Engineer: The target is a ROK family protein from Actinomyces.

Target sequence: MGHPADLSECSRPKGRAVALGVDVGADGMTAVVSDGRGRVVRSLERPVPEDCRSDGRRLAEEIGGAVASLCASAVDELADEGKDRTAQAPALIVGVCVPGVVDEDRGQICRSAALGLQDVPLASHVSRFLPVPAESAKVLLYQDARCGAWAESRWGAGGASCLYLSIGKSIASAVLLDGVPAPGGDRAGQVGQVLVSDPDWSGERARLEDVASVDAMVGRYTAGIVDDSAASLNSSDGFSTGGTGFSASGLESLLSAMRSGDREARRVWDTGLDALADLIARGAGLLGPLDVVVSSELTRAGEAVFLEPLRGRVADLMAGLSAPSLLPARLGKTGSALGASGRALEDWQ

Starting minibinder: SEDAKEVQRKLRKARELYNRAKKTGKLSKEEYQELFRIFTELFMIAFLDTDNSEMTKDDIEFLKKLGKFLLEFGKRKGYKPFPA

Modelled complex:
Amino acid sequence: MGHPADLSECSRPKGRAVALGVDVGADGMTAVVSDGRGRVVRSLERPVPEDCRSDGRRLAEEIGGAVASLCASAVDELADEGKDRTAQAPALIVGVCVPGVVDEDRGQICRSAALGLQDVPLASHVSRFLPVPAESAKVLLYQDARCGAWAESRWGAGGASCLYLSIGKSIASAVLLDGVPAPGGDRAGQVGQVLVSDPDWSGERARLEDVASVDAMVGRYTAGIVDDSAASLNSSDGFSTGGTGFSASGLESLLSAMRSGDREARRVWDTGLDALADLIARGAGLLGPLDVVVSSELTRAGEAVFLEPLRGRVADLMAGLSAPSLLPARLGKTGSALGASGRALEDWQ
Amino acid sequence: SEDAKEVQRKLRKARELYNRAKKTGKLSKEEYQELFRIFTELFMIAFLDTDNSEMTKDDIEFLKKLGKFLLEFGKRKGYKPFPA
């Protein structure tokens, strides 16, 4: 009982493509050109200019510029090795991923707090700013955690079924089932937006990502030491408390303070881990024993400081039930862009 | 073949625009965008077909020079690689 001839004709491949991925975050974007098999041939990173916030057309122009620059620099990676040539002119396939709520079928941002955007047909906008005619290109738009999950499942830490947890400037998640991002409507995976108890203000609530994201823990620590010390009166010690790339330099300060026994640093870290463990344990209760792939700069703290204590907290909360395995993501900061390129190529084919 | 003729036409046009721009220092915004488009089309062909009888090693080396030129010239002139 089947209709093999008609279905196979509808599924014919469209030809050859160069696949690019662009991962857009609040602080910057990462663009990759992929070989289609999980290897990043070339990448570049660019800041996202401030005038792109709340301006979807300006953001699309910057994405198009990044695509063009990537192609111009990726030419240096051309090799002498032979490949089969198709008769068809190649297509430029661009997968774009963004934080927030994305209608992937329509290529539209529904809402992205991180980017300051709402109701933006970003895929359509980007297609206007590519260095090729529109008929030679295709732009597809995805949710960033779903791309990270997809890539880790195929080429990284995760198996075919996993819970992917991204902890950076914000917190997001995605569920993969048998290699496919689980359906869940526009808001699935927006766990960072959910209110939890505020560990810094008794009786108050805060968004999970305002408690346990990288930037939140750095900011909470900085705010705590200002409250406790004469440093708020006038610091003349010459140390830098802020700057560009602050999550990386601020995280180093937080970790250094923890190693030195700083009480406020330990409190911020411990309360952040408590909130993450609660999320994971509740996820395990809903999903069963899926492995959890954790993508975060927090892994720079080392297993003994981050994942081992987190596993212990989750095991305690499971109260004798099987706790999920927590695995560090393996693909690094190009993983979501690689996933966007891979998903785009598959969806275009 | 028709595809091979089209690749050679693109290479000739790209070399013409590039050589003139290098010699004179001048390239209109429209010519820059055309050159970037031709570059991208040739890049995609070369990226997918490394046993490419239409493009020689000299052509590939030209594409590497052209990519660098497009980035540097566009930055200096404030040109975009696409119509705004």

All structures and outcomes here are computed predictions, and none comes from an assay.

How does p.Phe47Asp in the binder fare?

Analyst: It scores far below the start. Phe47, on helix 2, lies against the target's Val18, Val33, Val41 and Leu78, while aspartate reaches only Val18 and Leu78. A short, charged side chain probably leaves this greasy pocket underfilled and is costly to bury.

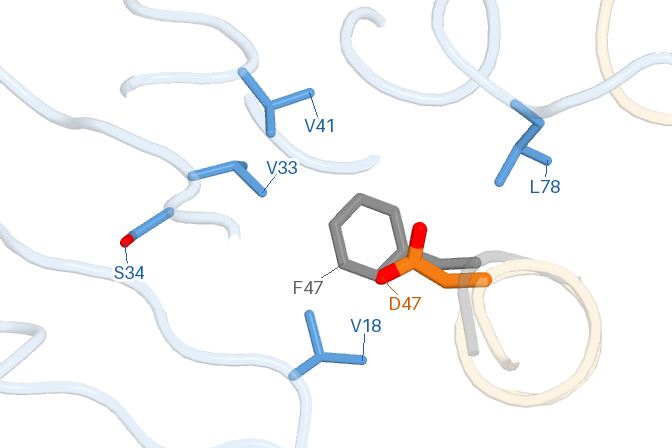
The p.Phe47Asp site, with the old side chain gray, the new one orange, and target Val18, Val33, Val41 and Leu78 blue. The close-ups each come from a single predicted structure, whose polar contacts are dashed; the text goes by what most predictions agree on, which may be fewer bonds.

Engineer: What about p.Lys64Ala/p.Leu71Ala, on helix 3?

Analyst: Predicted affinity is lower than the start's. Ala64 still touches target Val75, but Ala71 gives up leucine's contacts with target Ser69 and Ala72. That loss is a plausible cause, though neither change is tested alone.

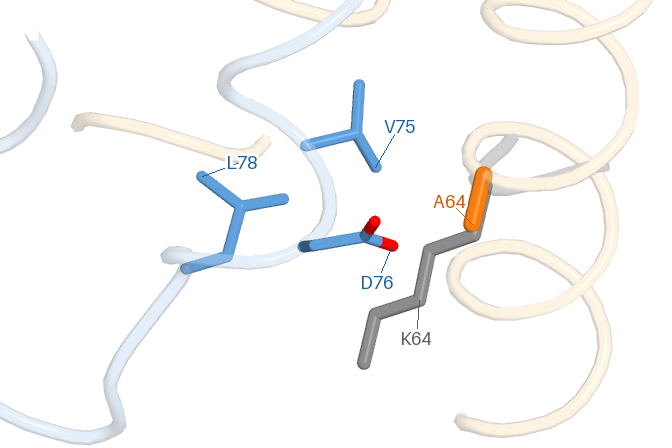
The p.Lys64Ala site beside target Val75, Asp76 and Leu78.

Engineer: And p.Leu48Gln, on helix 2?

Analyst: It scores about level with the start. Leu48 rests against target Arg16, Ala17, Val18 and Pro90, and its backbone hydrogen-bonds to Arg16. Glutamine trades these for a hydrogen bond to the Ala17 backbone, apparently an even exchange. The start remains the current lead.

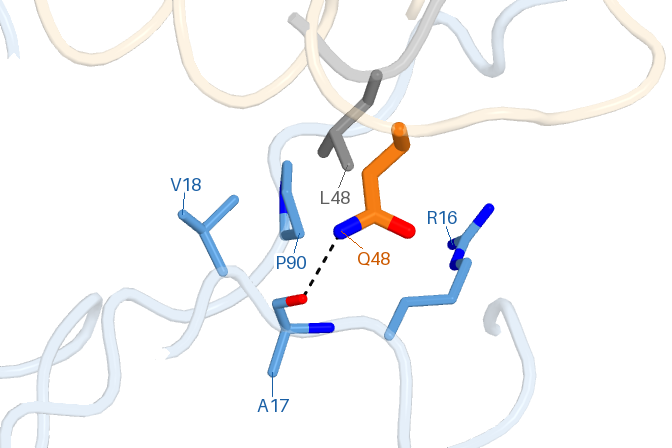
The p.Leu48Gln site with target Arg16, Ala17, Val18 and Pro90.

Engineer: What does p.Phe36Met/p.Glu41Met/p.Phe82Tyr do?

Analyst: Predicted affinity is essentially unchanged, so the current lead stays. On helix 2, Met36 keeps phenylalanine's contacts with target Ala68 and Pro131. Glu41 only grazes target Pro133, whereas Met41 meets target Val132 and Ser136. In the binder's tail, Tyr82 retains target Glu61, Gly64 and Phe129 but loses Leu130. Gains and losses may cancel.

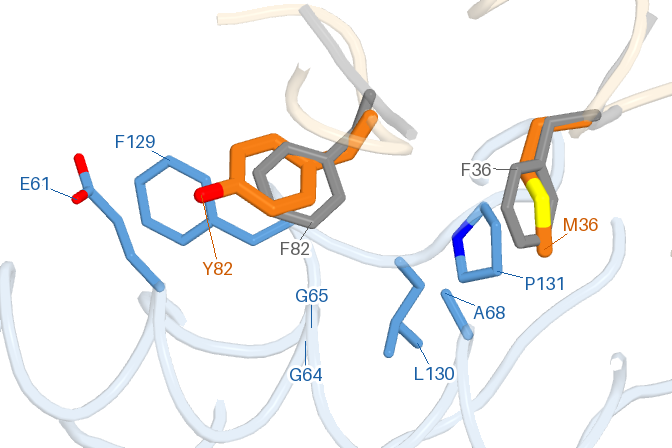
The p.Phe82Tyr and p.Phe36Met sites with target Glu61, Gly64, Ala68, Phe129 and Pro131.

Engineer: And p.Phe36Met alone?

Analyst: It is predicted to diminish binding sharply. Phe36 sits on target Ala68 and Pro131, but this candidate cannot be placed reliably, so its contacts offer no explanation. Since methionine is tolerated in the previous candidate, the accompanying changes there may compensate.

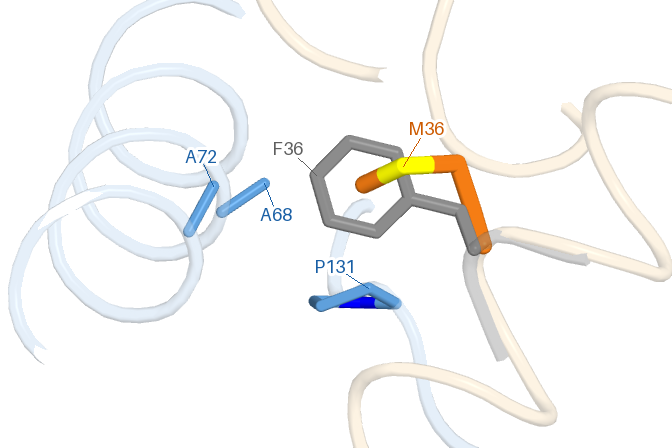
The p.Phe36Met change laid onto the earlier design's pose, near target Ala68, Ala72 and Pro131.

Engineer: How does p.Phe39Trp/p.Thr50Met compare?

Analyst: It scores far below the current lead, with no dependable pose. Phe39, on helix 2, fits against target Cys71, Ala72 and Val75. Thr50, in the following loop, touches target Asp80 and Gly82 and hydrogen-bonds to the Glu81 backbone. Tryptophan may be too bulky, and methionine lacks threonine's hydroxyl; either could be responsible.

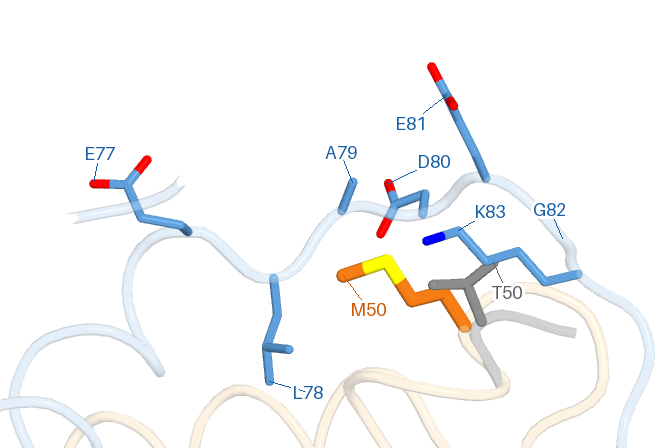
The p.Thr50Met change overlaid on the earlier pose, beside target Asp80, Glu81 and Gly82.

Engineer: What happens with p.Glu41Lys/p.Phe43Lys?

Analyst: Predicted affinity is much lower, and the binder's placement becomes uncertain. Glu41 hardly engages the target, but Phe43, on the same helix, covers target Cys71, Ala74, Val75 and Leu78. Putting a charge on that nonpolar surface seems the likelier problem, although the changes are not separated.

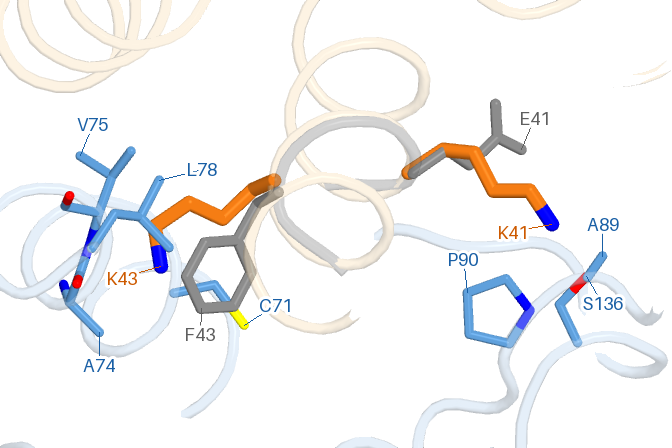
The p.Phe43Lys and p.Glu41Lys changes on the earlier pose, with target Cys71, Val75, Leu78, Pro90 and Ser136.

Engineer: And p.Phe43Val/p.Ala46Thr/p.Asp51Gly?

Analyst: This candidate scores far below the current lead. Of Phe43's target partners, valine keeps only Val75. Thr46 touches target Leu78 as alanine does, and loop residue Gly51 forms a backbone hydrogen bond with target Lys83, which aspartate merely brushes. Target Cys71 also loses binder Phe39 and gains Thr40. Both candidates lacking Phe43 fare badly, suggesting its large ring matters, though neither isolates it.

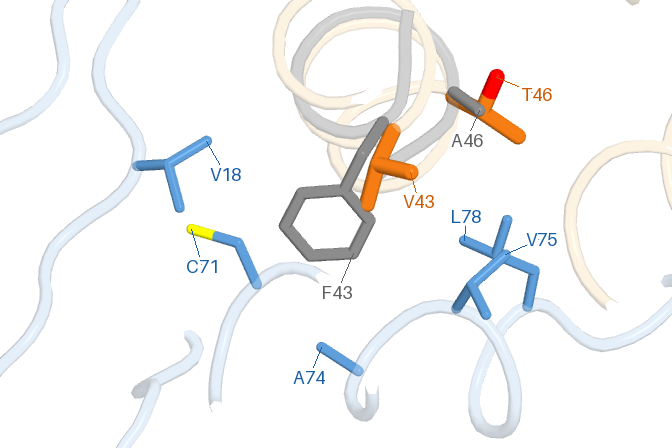
The p.Phe43Val and p.Ala46Thr sites against target Cys71, Ala74, Val75 and Leu78.

Engineer: What about p.Arg37Lys/p.Phe47Thr/p.Asn52Asp?

Analyst: The combination is predicted to diminish binding greatly, and no trustworthy pose emerges. In the current lead, Arg37 touches target Pro133, Asn52 skims target Arg85, and Phe47 fills the pocket around target Val33 and Val41. Losing that ring is the natural suspect, given p.Phe47Asp, but the other changes may contribute.

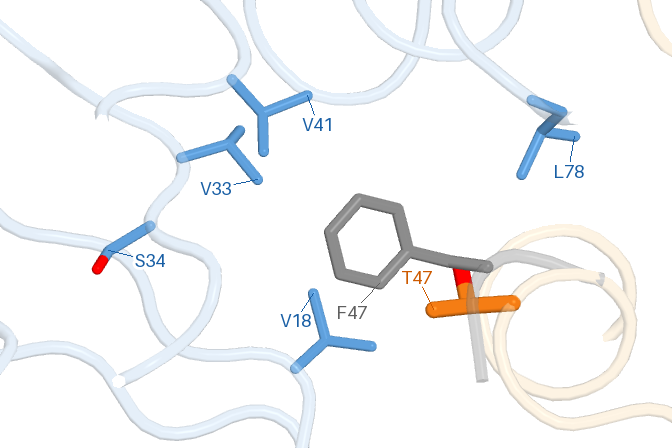
The p.Phe47Thr site among target Val18, Val33, Val41 and Leu78.

Engineer: How does p.Thr40Val, on helix 2, fare?

Analyst: It is predicted to boost binding and becomes the current lead. Valine keeps threonine's contacts with target Pro131 and Val132 and adds Cys71. Swapping a hydroxyl for a methyl preserves the branched shape and probably suits these nonpolar neighbours better.

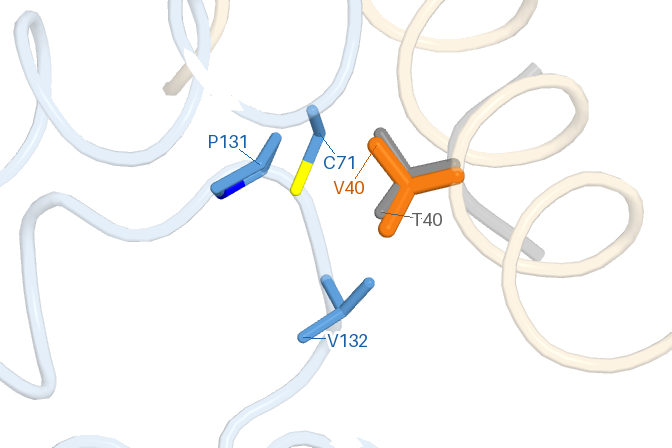
The p.Thr40Val site with target Cys71, Pro131 and Val132.

Engineer: On that background, what does p.Arg37Gln/p.Asp49Gly/p.Asp51Val do?

Analyst: Predicted affinity is higher, and all three changes carry forward. On helix 2, Gln37 reaches target Pro131 and Val132 as well as arginine's partner, Pro133. In the loop, Gly49 exchanges a salt bridge to target Arg16 for a backbone hydrogen bond with target Asp84, while position 51 shifts its glancing contact from target Gly82 to Asp84. Binder Leu48 also recovers its starting backbone bond to Arg16. Glycine's flexibility may help the loop settle, but no single change can take the credit.

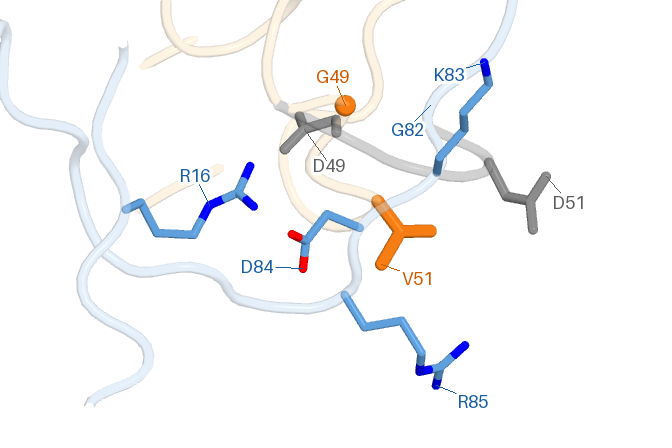
The p.Asp49Gly and p.Asp51Val sites near target Arg16, Gly82 and Asp84.

Engineer: And p.Leu48Lys?

Analyst: It scores about level with the current lead and is not kept. Lysine still lies along target Arg16, Ala17, Val18 and Pro90, with a hydrogen bond to the Ala17 backbone replacing the one to Arg16. Binder Phe36 loses target Pro131. With glutamine also tolerated, position 48 appears to accept long side chains of differing polarity.

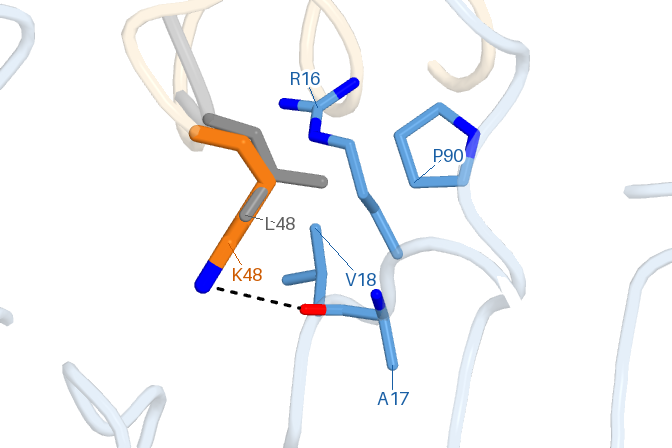
The p.Leu48Lys site with target Arg16, Ala17, Val18 and Pro90.

Engineer: What happens with p.Gln37Glu/p.Asn52Tyr/p.Phe82His?

Analyst: Predicted affinity is far lower, with no reliable placement. In the current lead, Gln37 spans target Pro131 to Pro133, Asn52 has no stable partner, and Phe82 nestles against target Glu61, Gly64, Gly65, Phe129 and Leu130. A negative charge at 37 or a more polar ring at 82 could disturb that packing, but the cause is unresolved.

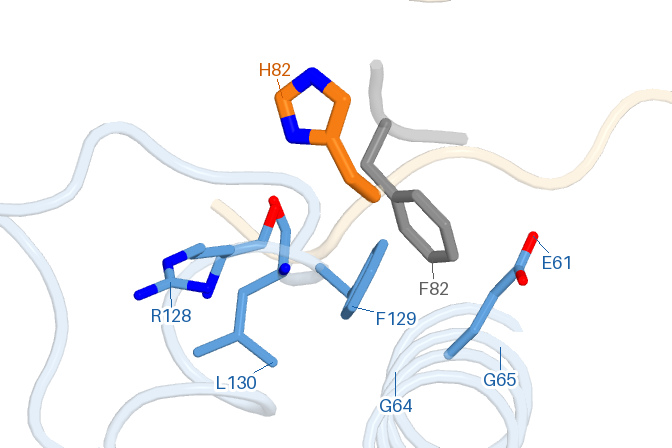
The p.Phe82His change laid onto the earlier pose, among target Glu61, Gly64, Gly65, Phe129 and Leu130.

Engineer: How does p.Asp3Leu/p.Asn52Tyr compare?

Analyst: It scores above the current lead and replaces it. Leu3, on helix 1, touches target Ala87 just as aspartate does. In the loop, Tyr52 now lies against target Asp84 and Arg85 and hydrogen-bonds to the Arg85 backbone. Meanwhile, binder Phe36 loses target Pro131, and binder Leu48 and Gly49 lose their backbone bonds to target Arg16 and Asp84. Tyrosine's added contacts may outweigh those losses, though Leu3 could also help.

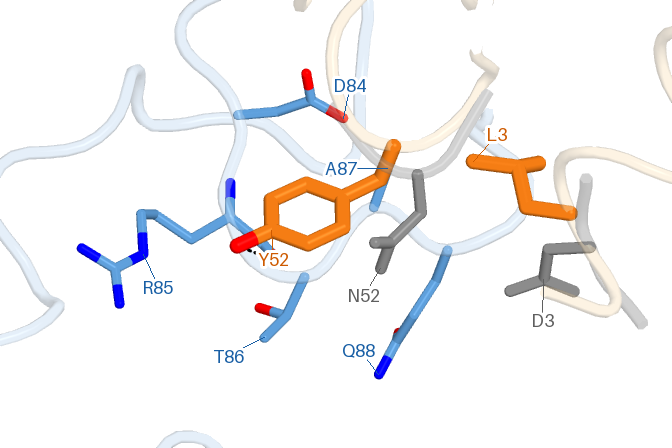
The p.Asn52Tyr and p.Asp3Leu sites beside target Asp84, Arg85 and Ala87.

Engineer: Which design ranks highest overall?

Analyst: The one carrying p.Asp3Leu/p.Arg37Gln/p.Thr40Val/p.Asp49Gly/p.Asp51Val/p.Asn52Tyr, whose predicted affinity is far higher than the start's.

Its sequence: SELAKEVQRKLRKARELYNRAKKTGKLSKEEYQELFQIFVELFMIAFLGTVYSEMTKDDIEFLKKLGKFLLEFGKRKGYKPFPA

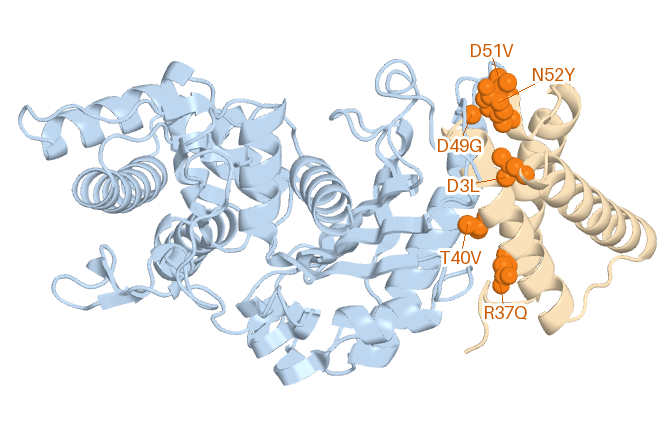
The whole final complex, with the target pale blue, the binder pale orange, and side chains that differ from the start as orange spheres.

Engineer: What does this target want from a binder?

Analyst: The predictions favor a hydrophobic face on helix 2. Phe47 fills the pocket of target Val18, Val33, Val41 and Leu78, while binder Phe36, Phe39 and Phe43 line the target helix from Ala68 to Leu78. Valine suits position 40 better than threonine. Binder Leu71 and Phe82 extend the nonpolar contact, and position 48 is more forgiving.

At the edges, they favor neutral Gln37 and a loop with fewer acidic residues that brings Tyr52 to target Asp84 and Arg85, though that evidence comes only from combined changes. They argue against small or charged residues at 43 and 47, and against methionine alone at 36. Less certainly, they also discourage enlarging Phe39, trimming Leu71 or putting histidine at 82.